Design review of a minibinder against a CDGSH iron-binding domain

The binder covered a patch of strands, loops and a short helix on an iron-binding zinc finger CDGSH type domain-containing protein from Actinomycetota. This surface mixed exposed aromatic rings with charges of both signs. Every structure and change in binding described here was predicted by computation, and none was observed experimentally.

Target sequence: MPAKDYTAEAITVHWRSERCIHSARCLQGLPSVFDRDARPWIRPDGAPADRVAAVVDTCPSRALTYTRTDGSAGGPNAERPDEDAPSDVSTPVVVNVKRNGPMVVVGPVTVVDADGNVVSRDDRTFLCRCGGSARKPFCDGTHKSRGDWDDHTAR

Starting binder, 74 residues: SPRAKRALRRFIRRNRRKLGEDFAGLMRMLGRAETRDEIQHTANTIDNIADELGDPELERKLRRFARRNGLHYQ

Folding the sequences together gives this model.
């Protein structure tokens, strides 16, 4: 889905409601800009652009991102056009199997342990395939010490 | 350890350009990390990303960083 944009002179804030995990960090961090009861609820001109960027950088799901238009370098939630473009909901998550290495899961996934606990929510995930990780289900690099162990049989 | 978490955050920020598309995901992962194991997980993920990038300079930086900060590197 395309982002909804809220524009000020030095910064544009991009909102993607489908990514929201209800952290409320923006409302707490900068209520002069992020006000649930206002319309528009994001007013980026309510604080200096550096303050807006800093608060948006705390959004853990990238439901909020920004584009600086004042030449400043962006932080972790700066808009990345190749990653933050509107997603096609029909695009599958890809699992790339690395030779003698992990399963590399490309795309948004939630990993749930045997007890039902969420242990990660990420857009790139490295899962143990060699059997030797001390941090299963995640790759910890142990595969590197096991030499040529990959039998390459998927059939 | 708060000290290891702060140090790893700085490491990720210093290497932002090399990490490219993975920068924001790593910052989110570290931001959620509360335990030593979760901080170690973030370091392991960076190691996997460096391997995918084929960047031996980034791998050397990570190994040196991990050693200085008591994080395990494989």
């Amino acid at each position: 889905m395309p982002a909804k944009d809220y524009t000020a002179e030095a910064i544009t804030v991009h909102w993607r409601s489908e990514r929201c995990i209800h952290s409320a960090r923006c409302l707490q961090g900068l209520p002069s800009v992020f006000d649930r009861d206002a319309r528009p609820w994001i007013r980026p001109d309510g604080a200096p652009a550096d303050r807006v960027a800093a608060v948006v950088d705390t959004c853990p799901s990238r439901a909020l991102t920004y584009t600086r238009t004042d030449g400043s370098a962006g932080g972790p939630n700066a808009e990345r056009p190749d990653e933050d473009a509107p997603s096609d909901v029909s695009t599958p998550v890809v699992v790339n199997v690395k030779r003698n290495g992990p399963m590399v899961v490309v795309g948004p996934v939630t990993v749930v342990d045997a007890d039902g606990n969420v242990v990660s929510r990420d857009d790139r995930t490295f899962l143990c395939r060699c059997g030797g990780s001390a941090r299963k289900p995640f790759c910890d690099g142990t595969h590197k010490s096991r030499g040529d162990w990959d039998d390459h049989t998927a059939r | 350890s708060p000290r290891a978490k702060r140090a790893l955050r700085r490491f990720i920020r210093r290497n932002r350009r090399k990490l490219g598309e993975d920068f924001a995901g790593l910052m989110r992962m570290l931001g959620r990390a509360e335990t030593r194991d979760e901080i170690q997980h973030t370091a392991n993920t960076i190691d996997n990303i460096a391997d995918e990038l084929g960047d031996p300079e980034l791998e050397r930086k990570l190994r040196r960083f991990a050693r200085r900060n008591g994080l395990h590197y494989q």

At the start, the binder's second helix faced the target's charged stretch from R121 to R124. Its third helix crossed target F126 and the loop from R135 to G141, also reaching target K98 and K144. Each trial made swaps in the parent, the best design up to that point. Residues below belong to the binder unless marked as the target's.

1. Swapping D to E at position 37, N to D at 44 and E to D at 52 left the rank about the same. The pose shifted, and the salt bridge with target R135 passed from position 37 to D44, with H41 also engaging that arginine. The shorter D52 still paired with target K98 but left target F126. Gains and losses may have cancelled.

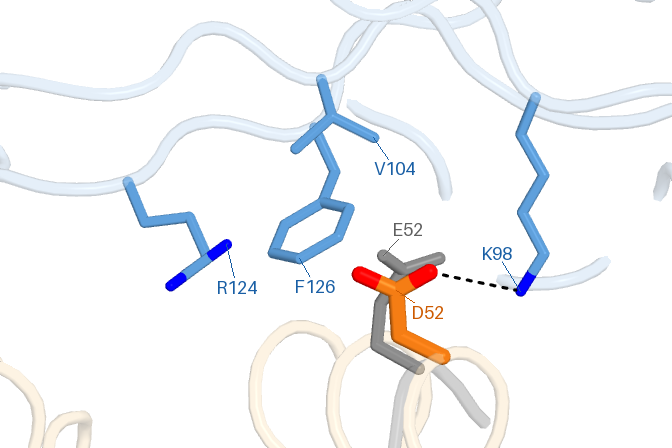
E to D at position 52 beside target K98, V104, R124 and F126, with the old side chain gray, the new one orange and target residues blue. Dashes in these pictures mark polar contacts in a single prediction; the text follows the consensus of the predictions, so the two can differ.

2. E to G at position 21 ranked level with the parent. This loop position had no lasting contact with the target, with or without a side chain.

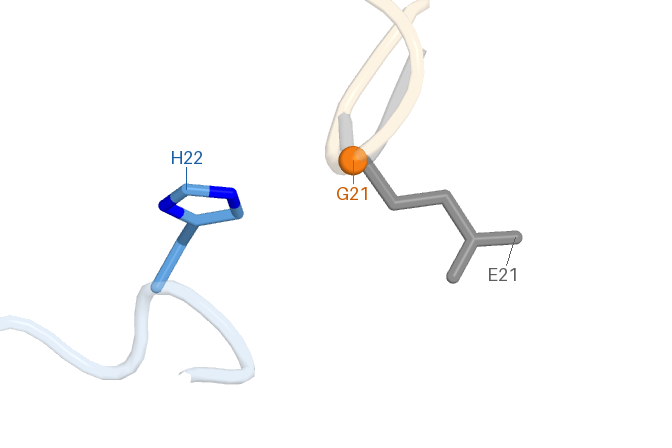
E to G at position 21 with target H22, the old binder overlaid on the new pose.

3. R to E at position 16 made no real difference to the rank. The charge reversal fell in the first helix, where neither residue engaged the target.

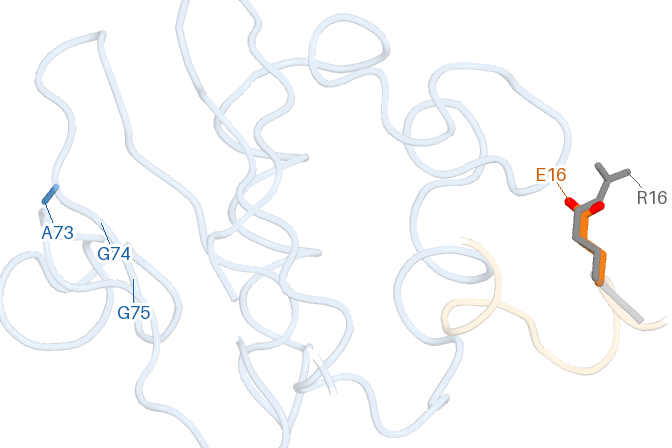
R to E at position 16, with target A73, G74 and G75.

4. With A to E at position 24, the design ranked much as before. Neither residue held the target. Elsewhere, H41 gained a hydrogen bond to target D122 and E52 a salt bridge with target R124, without evident benefit.

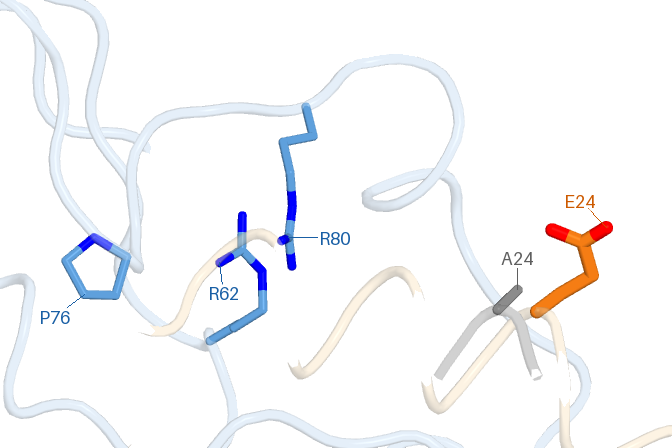
A to E at position 24, with target R62, P76 and R80.

5. E to D at position 21 left the rank essentially unchanged. The shorter acid also stayed out of the interface, although the pose moved and D22 stopped resting against target R124.

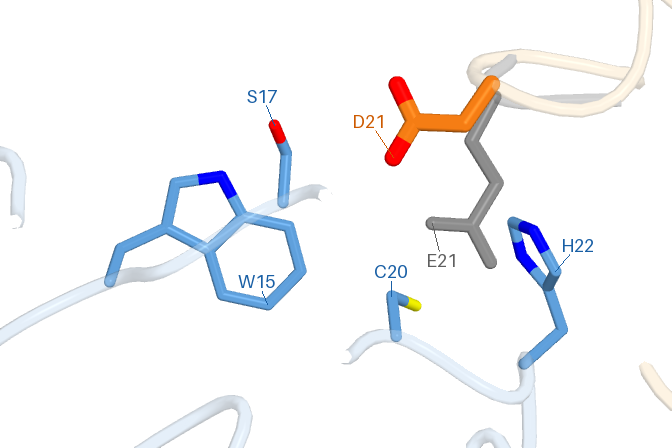
E to D at position 21 with target W15, S17, C20 and H22, the old binder overlaid on the new pose.

6. G to W at position 20 with F to L at 23 ranked worse. Neither original residue had steadily touched the target, and the variant could not be placed reliably. Replacing a flexible loop glycine and a bulky helix residue may have disturbed the binder's own fold.

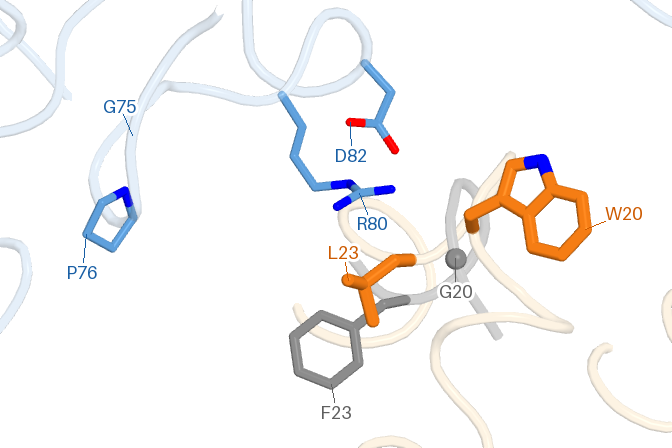
G to W at position 20 and F to L at 23, with target G75, P76, R80 and D82.

7. I to L at position 49 ranked alongside the parent, still the starting design. Both side chains lay against target F126, suggesting that the ring accepted either hydrophobic shape.

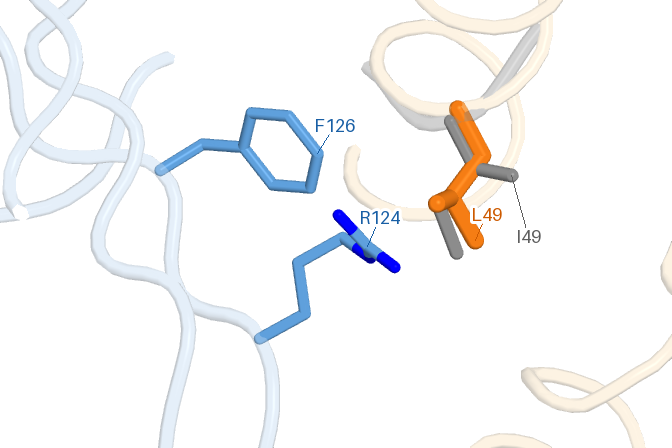
I to L at position 49 with target R124 and F126, the old binder overlaid on the new pose.

8. M to Q at position 29 with N to D at 44 ranked better, and both were carried forward. Methionine had only grazed target D122, whereas the glutamine amide hydrogen-bonded to it. D44 stayed against target D140 and added a salt bridge with target R135. The pose shifted, D37 lost its bridge to that arginine, and Q74 left target D140. Both new residues suited their charged partners, but neither swap was tested alone.

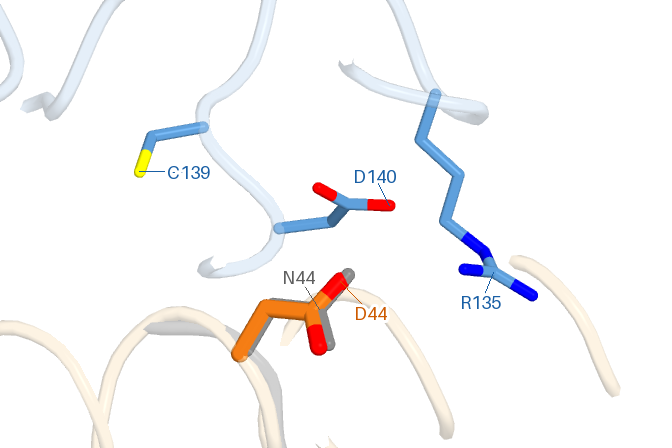
N to D at position 44 with target R135, C139 and D140, the old binder overlaid on the new pose.

9. R to K at position 16 with Q to F at 29 ranked far worse. Position 16 remained out of contact. F29 leaned on target S120, giving up the hydrogen bond to target D122, and R32 lost its salt bridge with the same aspartate. Depriving that acid of its polar partners was the likely cost.

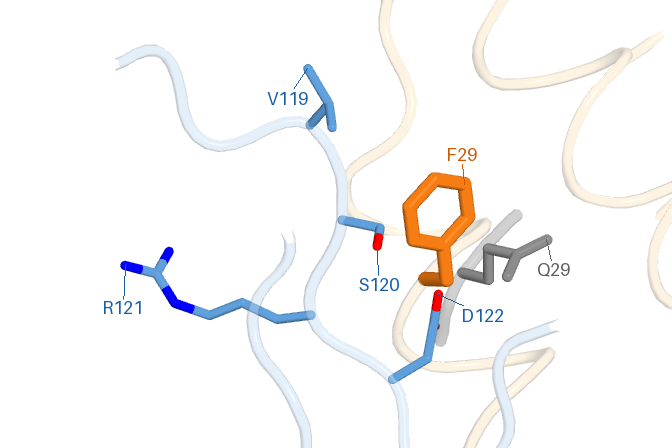
Q to F at position 29, with target V119 through D122.

10. After D to S at position 22, R to Q at 28 and D to E at 37, the design ranked worse. The two neutral replacements lost salt bridges with target R124 and D123 respectively, while position 37 still only brushed target R135. The lost charge pairs probably outweighed a new hydrogen bond from H41 to target R135.

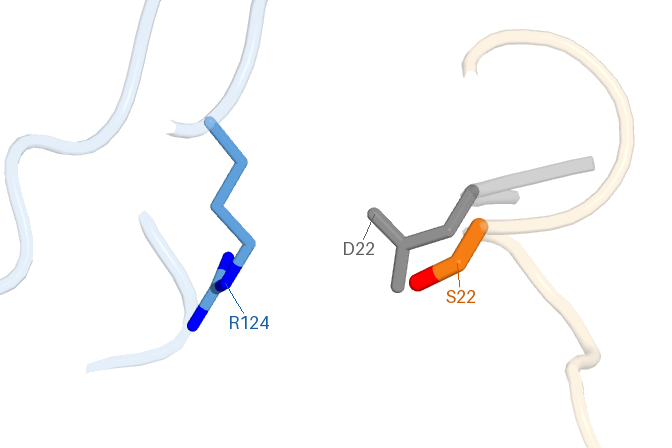
D to S at position 22, with target R124.

11. R to D at position 17 with E to K at 52 ranked far worse, and no dependable pose emerged. R17 had been outside the interface, while E52 had rested on target F126. A lysine there may have been repelled by nearby target K98 and R124, though the first-helix swap could also have contributed.

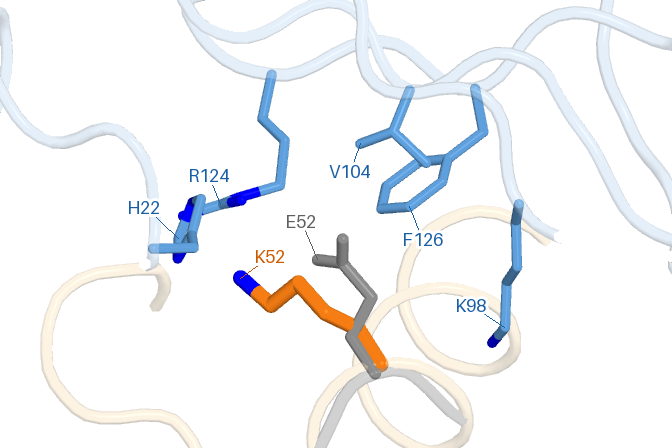
E to K at position 52, overlaid on the parent's pose, with target K98, V104, R124 and F126.

12. T to D at position 45, D to S at 47 and I to K at 49 together ranked far worse. In the parent, T45 and I49 had covered target F126, and D47 had paired with target K144. The variant's placement was uncertain, but two charges against an aromatic face would plausibly be costly to strip of water.

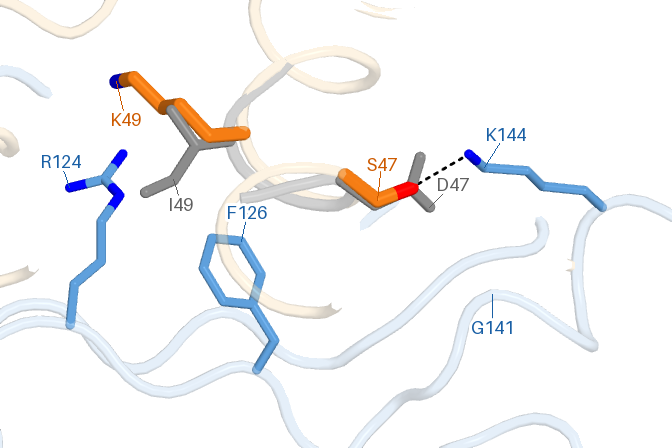
I to K at position 49 and D to S at 47, with target R124, F126, G141 and K144.

13. The design with R to E at position 32, D to E at 47 and N to E at 48 ranked far worse and found no trustworthy pose. R32 had held target D122 and the backbone of target R121, and D47 had bridged to target K144. N48 had fitted against target F126 and C139, hydrogen-bonding to the latter's backbone. Likely problems were E32 facing another acid and E48 lacking an amide to donate a hydrogen bond.

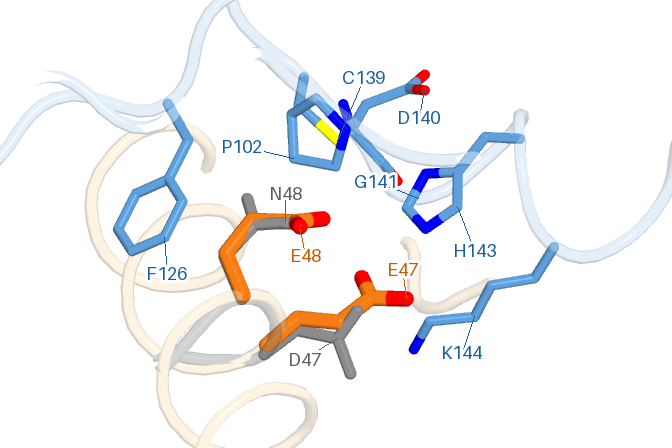
N to E at position 48 and D to E at 47, overlaid on the parent's pose, with target F126, C139 and K144.

14. D to N at position 47, H to V at 72 and Q to N at 74 ranked better, giving a new parent. N47 held target K144 by a hydrogen bond in place of a salt bridge, and position 72 still only skimmed target R135. Q74 had lain against target G141 and T142. The shorter N74 stayed on that glycine, hydrogen-bonded to the side chain and backbone of target D140, and bonded through its own backbone to target K144. This network may explain the gain, though it was not isolated. D22 no longer lay against target R124, and a close approach of like charges between R63 and target K144 disappeared, as it had without net benefit in trials 9 and 10.

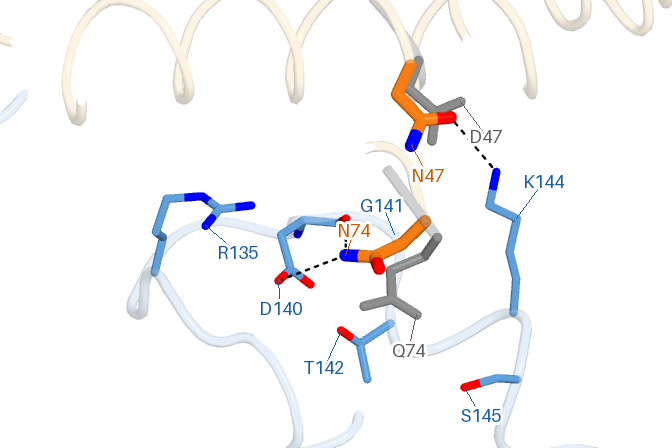
Q to N at position 74 and D to N at 47, with target D140, G141, T142 and K144.

15. N to E at position 48, I to A at 49 and N to F at 74 ranked far worse, leaving the binding geometry unresolved. Alanine would cover less of target F126, and the other swaps removed amides that had bonded to target C139 and D140. Any of these could have mattered.

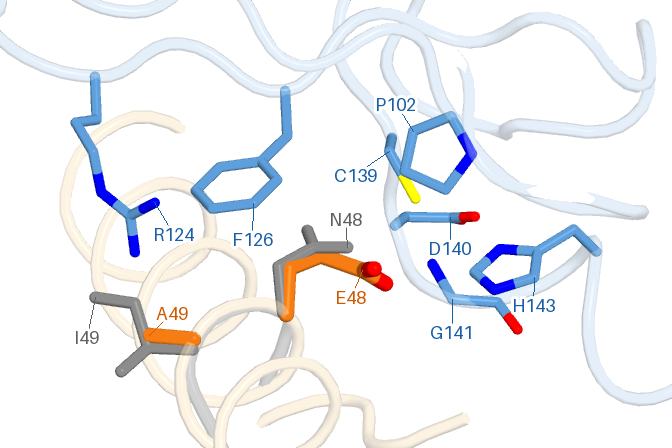
N to E at position 48 and I to A at 49, overlaid on the parent's pose, with target F126, C139 and D140.

16. E to Q at position 59 ranked better and was kept. This fourth-helix position made no persistent target contact before or after, although D51 newly settled against target K144. The swap acted alone, but the contacts did not clearly explain its effect.

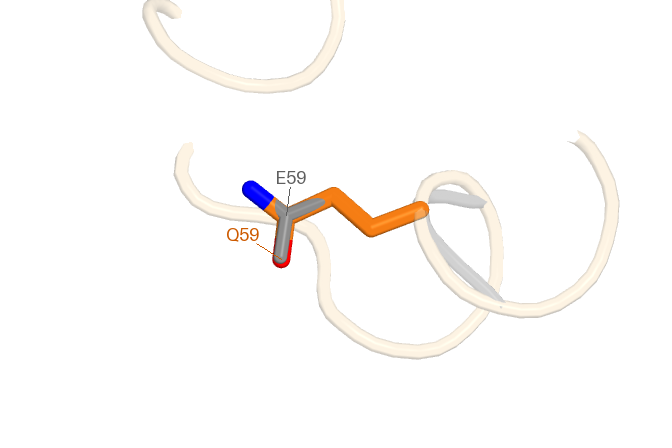
E to Q at position 59, the old binder overlaid on the new pose, with no target residue near enough to draw.

17. R to Q at position 9 with R to I at 16 ranked about the same as the parent. Both first-helix positions stayed clear of the target, so removing their charges cost no direct contact.

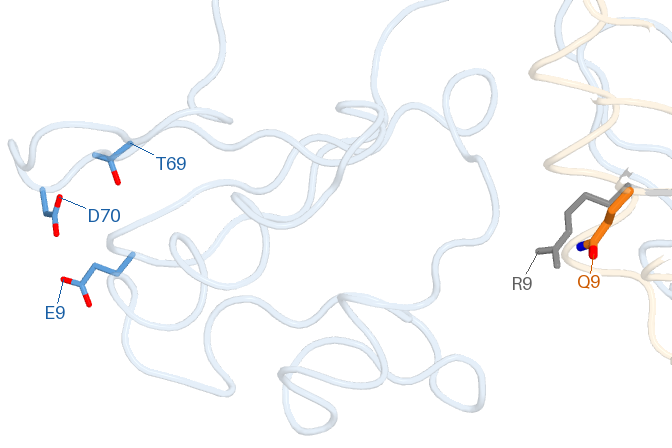
R to Q at position 9, with target E9, T69 and D70.

18. R to Q at position 9, G to D at 31 and D to E at 51 ranked worse. Positions 9 and 31 remained off the interface. The longer E51 touched target H143 and K144 and hydrogen-bonded to the histidine, but lost the salt bridge with the lysine. H41 gained a hydrogen bond to target D122. The lost bridge may have been responsible, or D31 may have strained the second helix.

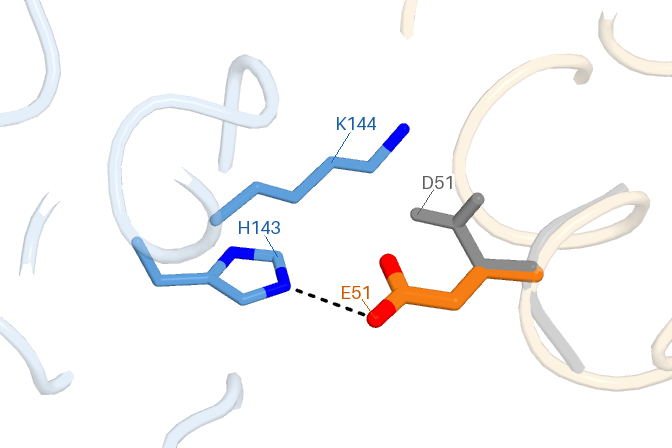
D to E at position 51, with target H143 and K144.

The best design came from trial 16 and ranked far better than the start, with a confidently predicted interface. It carried M to Q at position 29, N to D at 44, D to N at 47, E to Q at 59, H to V at 72 and Q to N at 74.

Final binder: SPRAKRALRRFIRRNRRKLGEDFAGLMRQLGRAETRDEIQHTADTINNIADELGDPELQRKLRRFARRNGLVYN

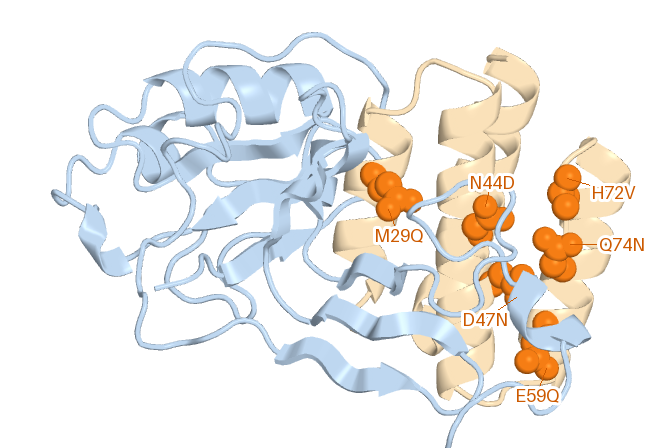
The whole final complex, with the target pale blue, the binder pale orange and side chains that differ from the start as orange spheres.

The predictions favored uncharged cover over target F126, made of T45, N48 and isoleucine or leucine at 49, with N48 also bonding to the backbone of target C139. Around that centre they favored opposite charges: D22 and E52 for target R124, R28 for target D123, R32 for target D122, D44 for target R135 and D51 for target K144. Amides completed the preferred interface, with Q29 at target D122, N47 at target K144 and N74 at target D140. Away from it, glutamine was preferred to glutamate at 59, while positions 16, 21 and 24 were tolerant. The predictions disfavored designs with charges at 45, 48 or 49, alanine at 49, phenylalanine at 29 or 74, reversed charges at 32 or 52, or neutral residues at 22 and 28. Those warnings all came from combined swaps, so each position's share remained an inference.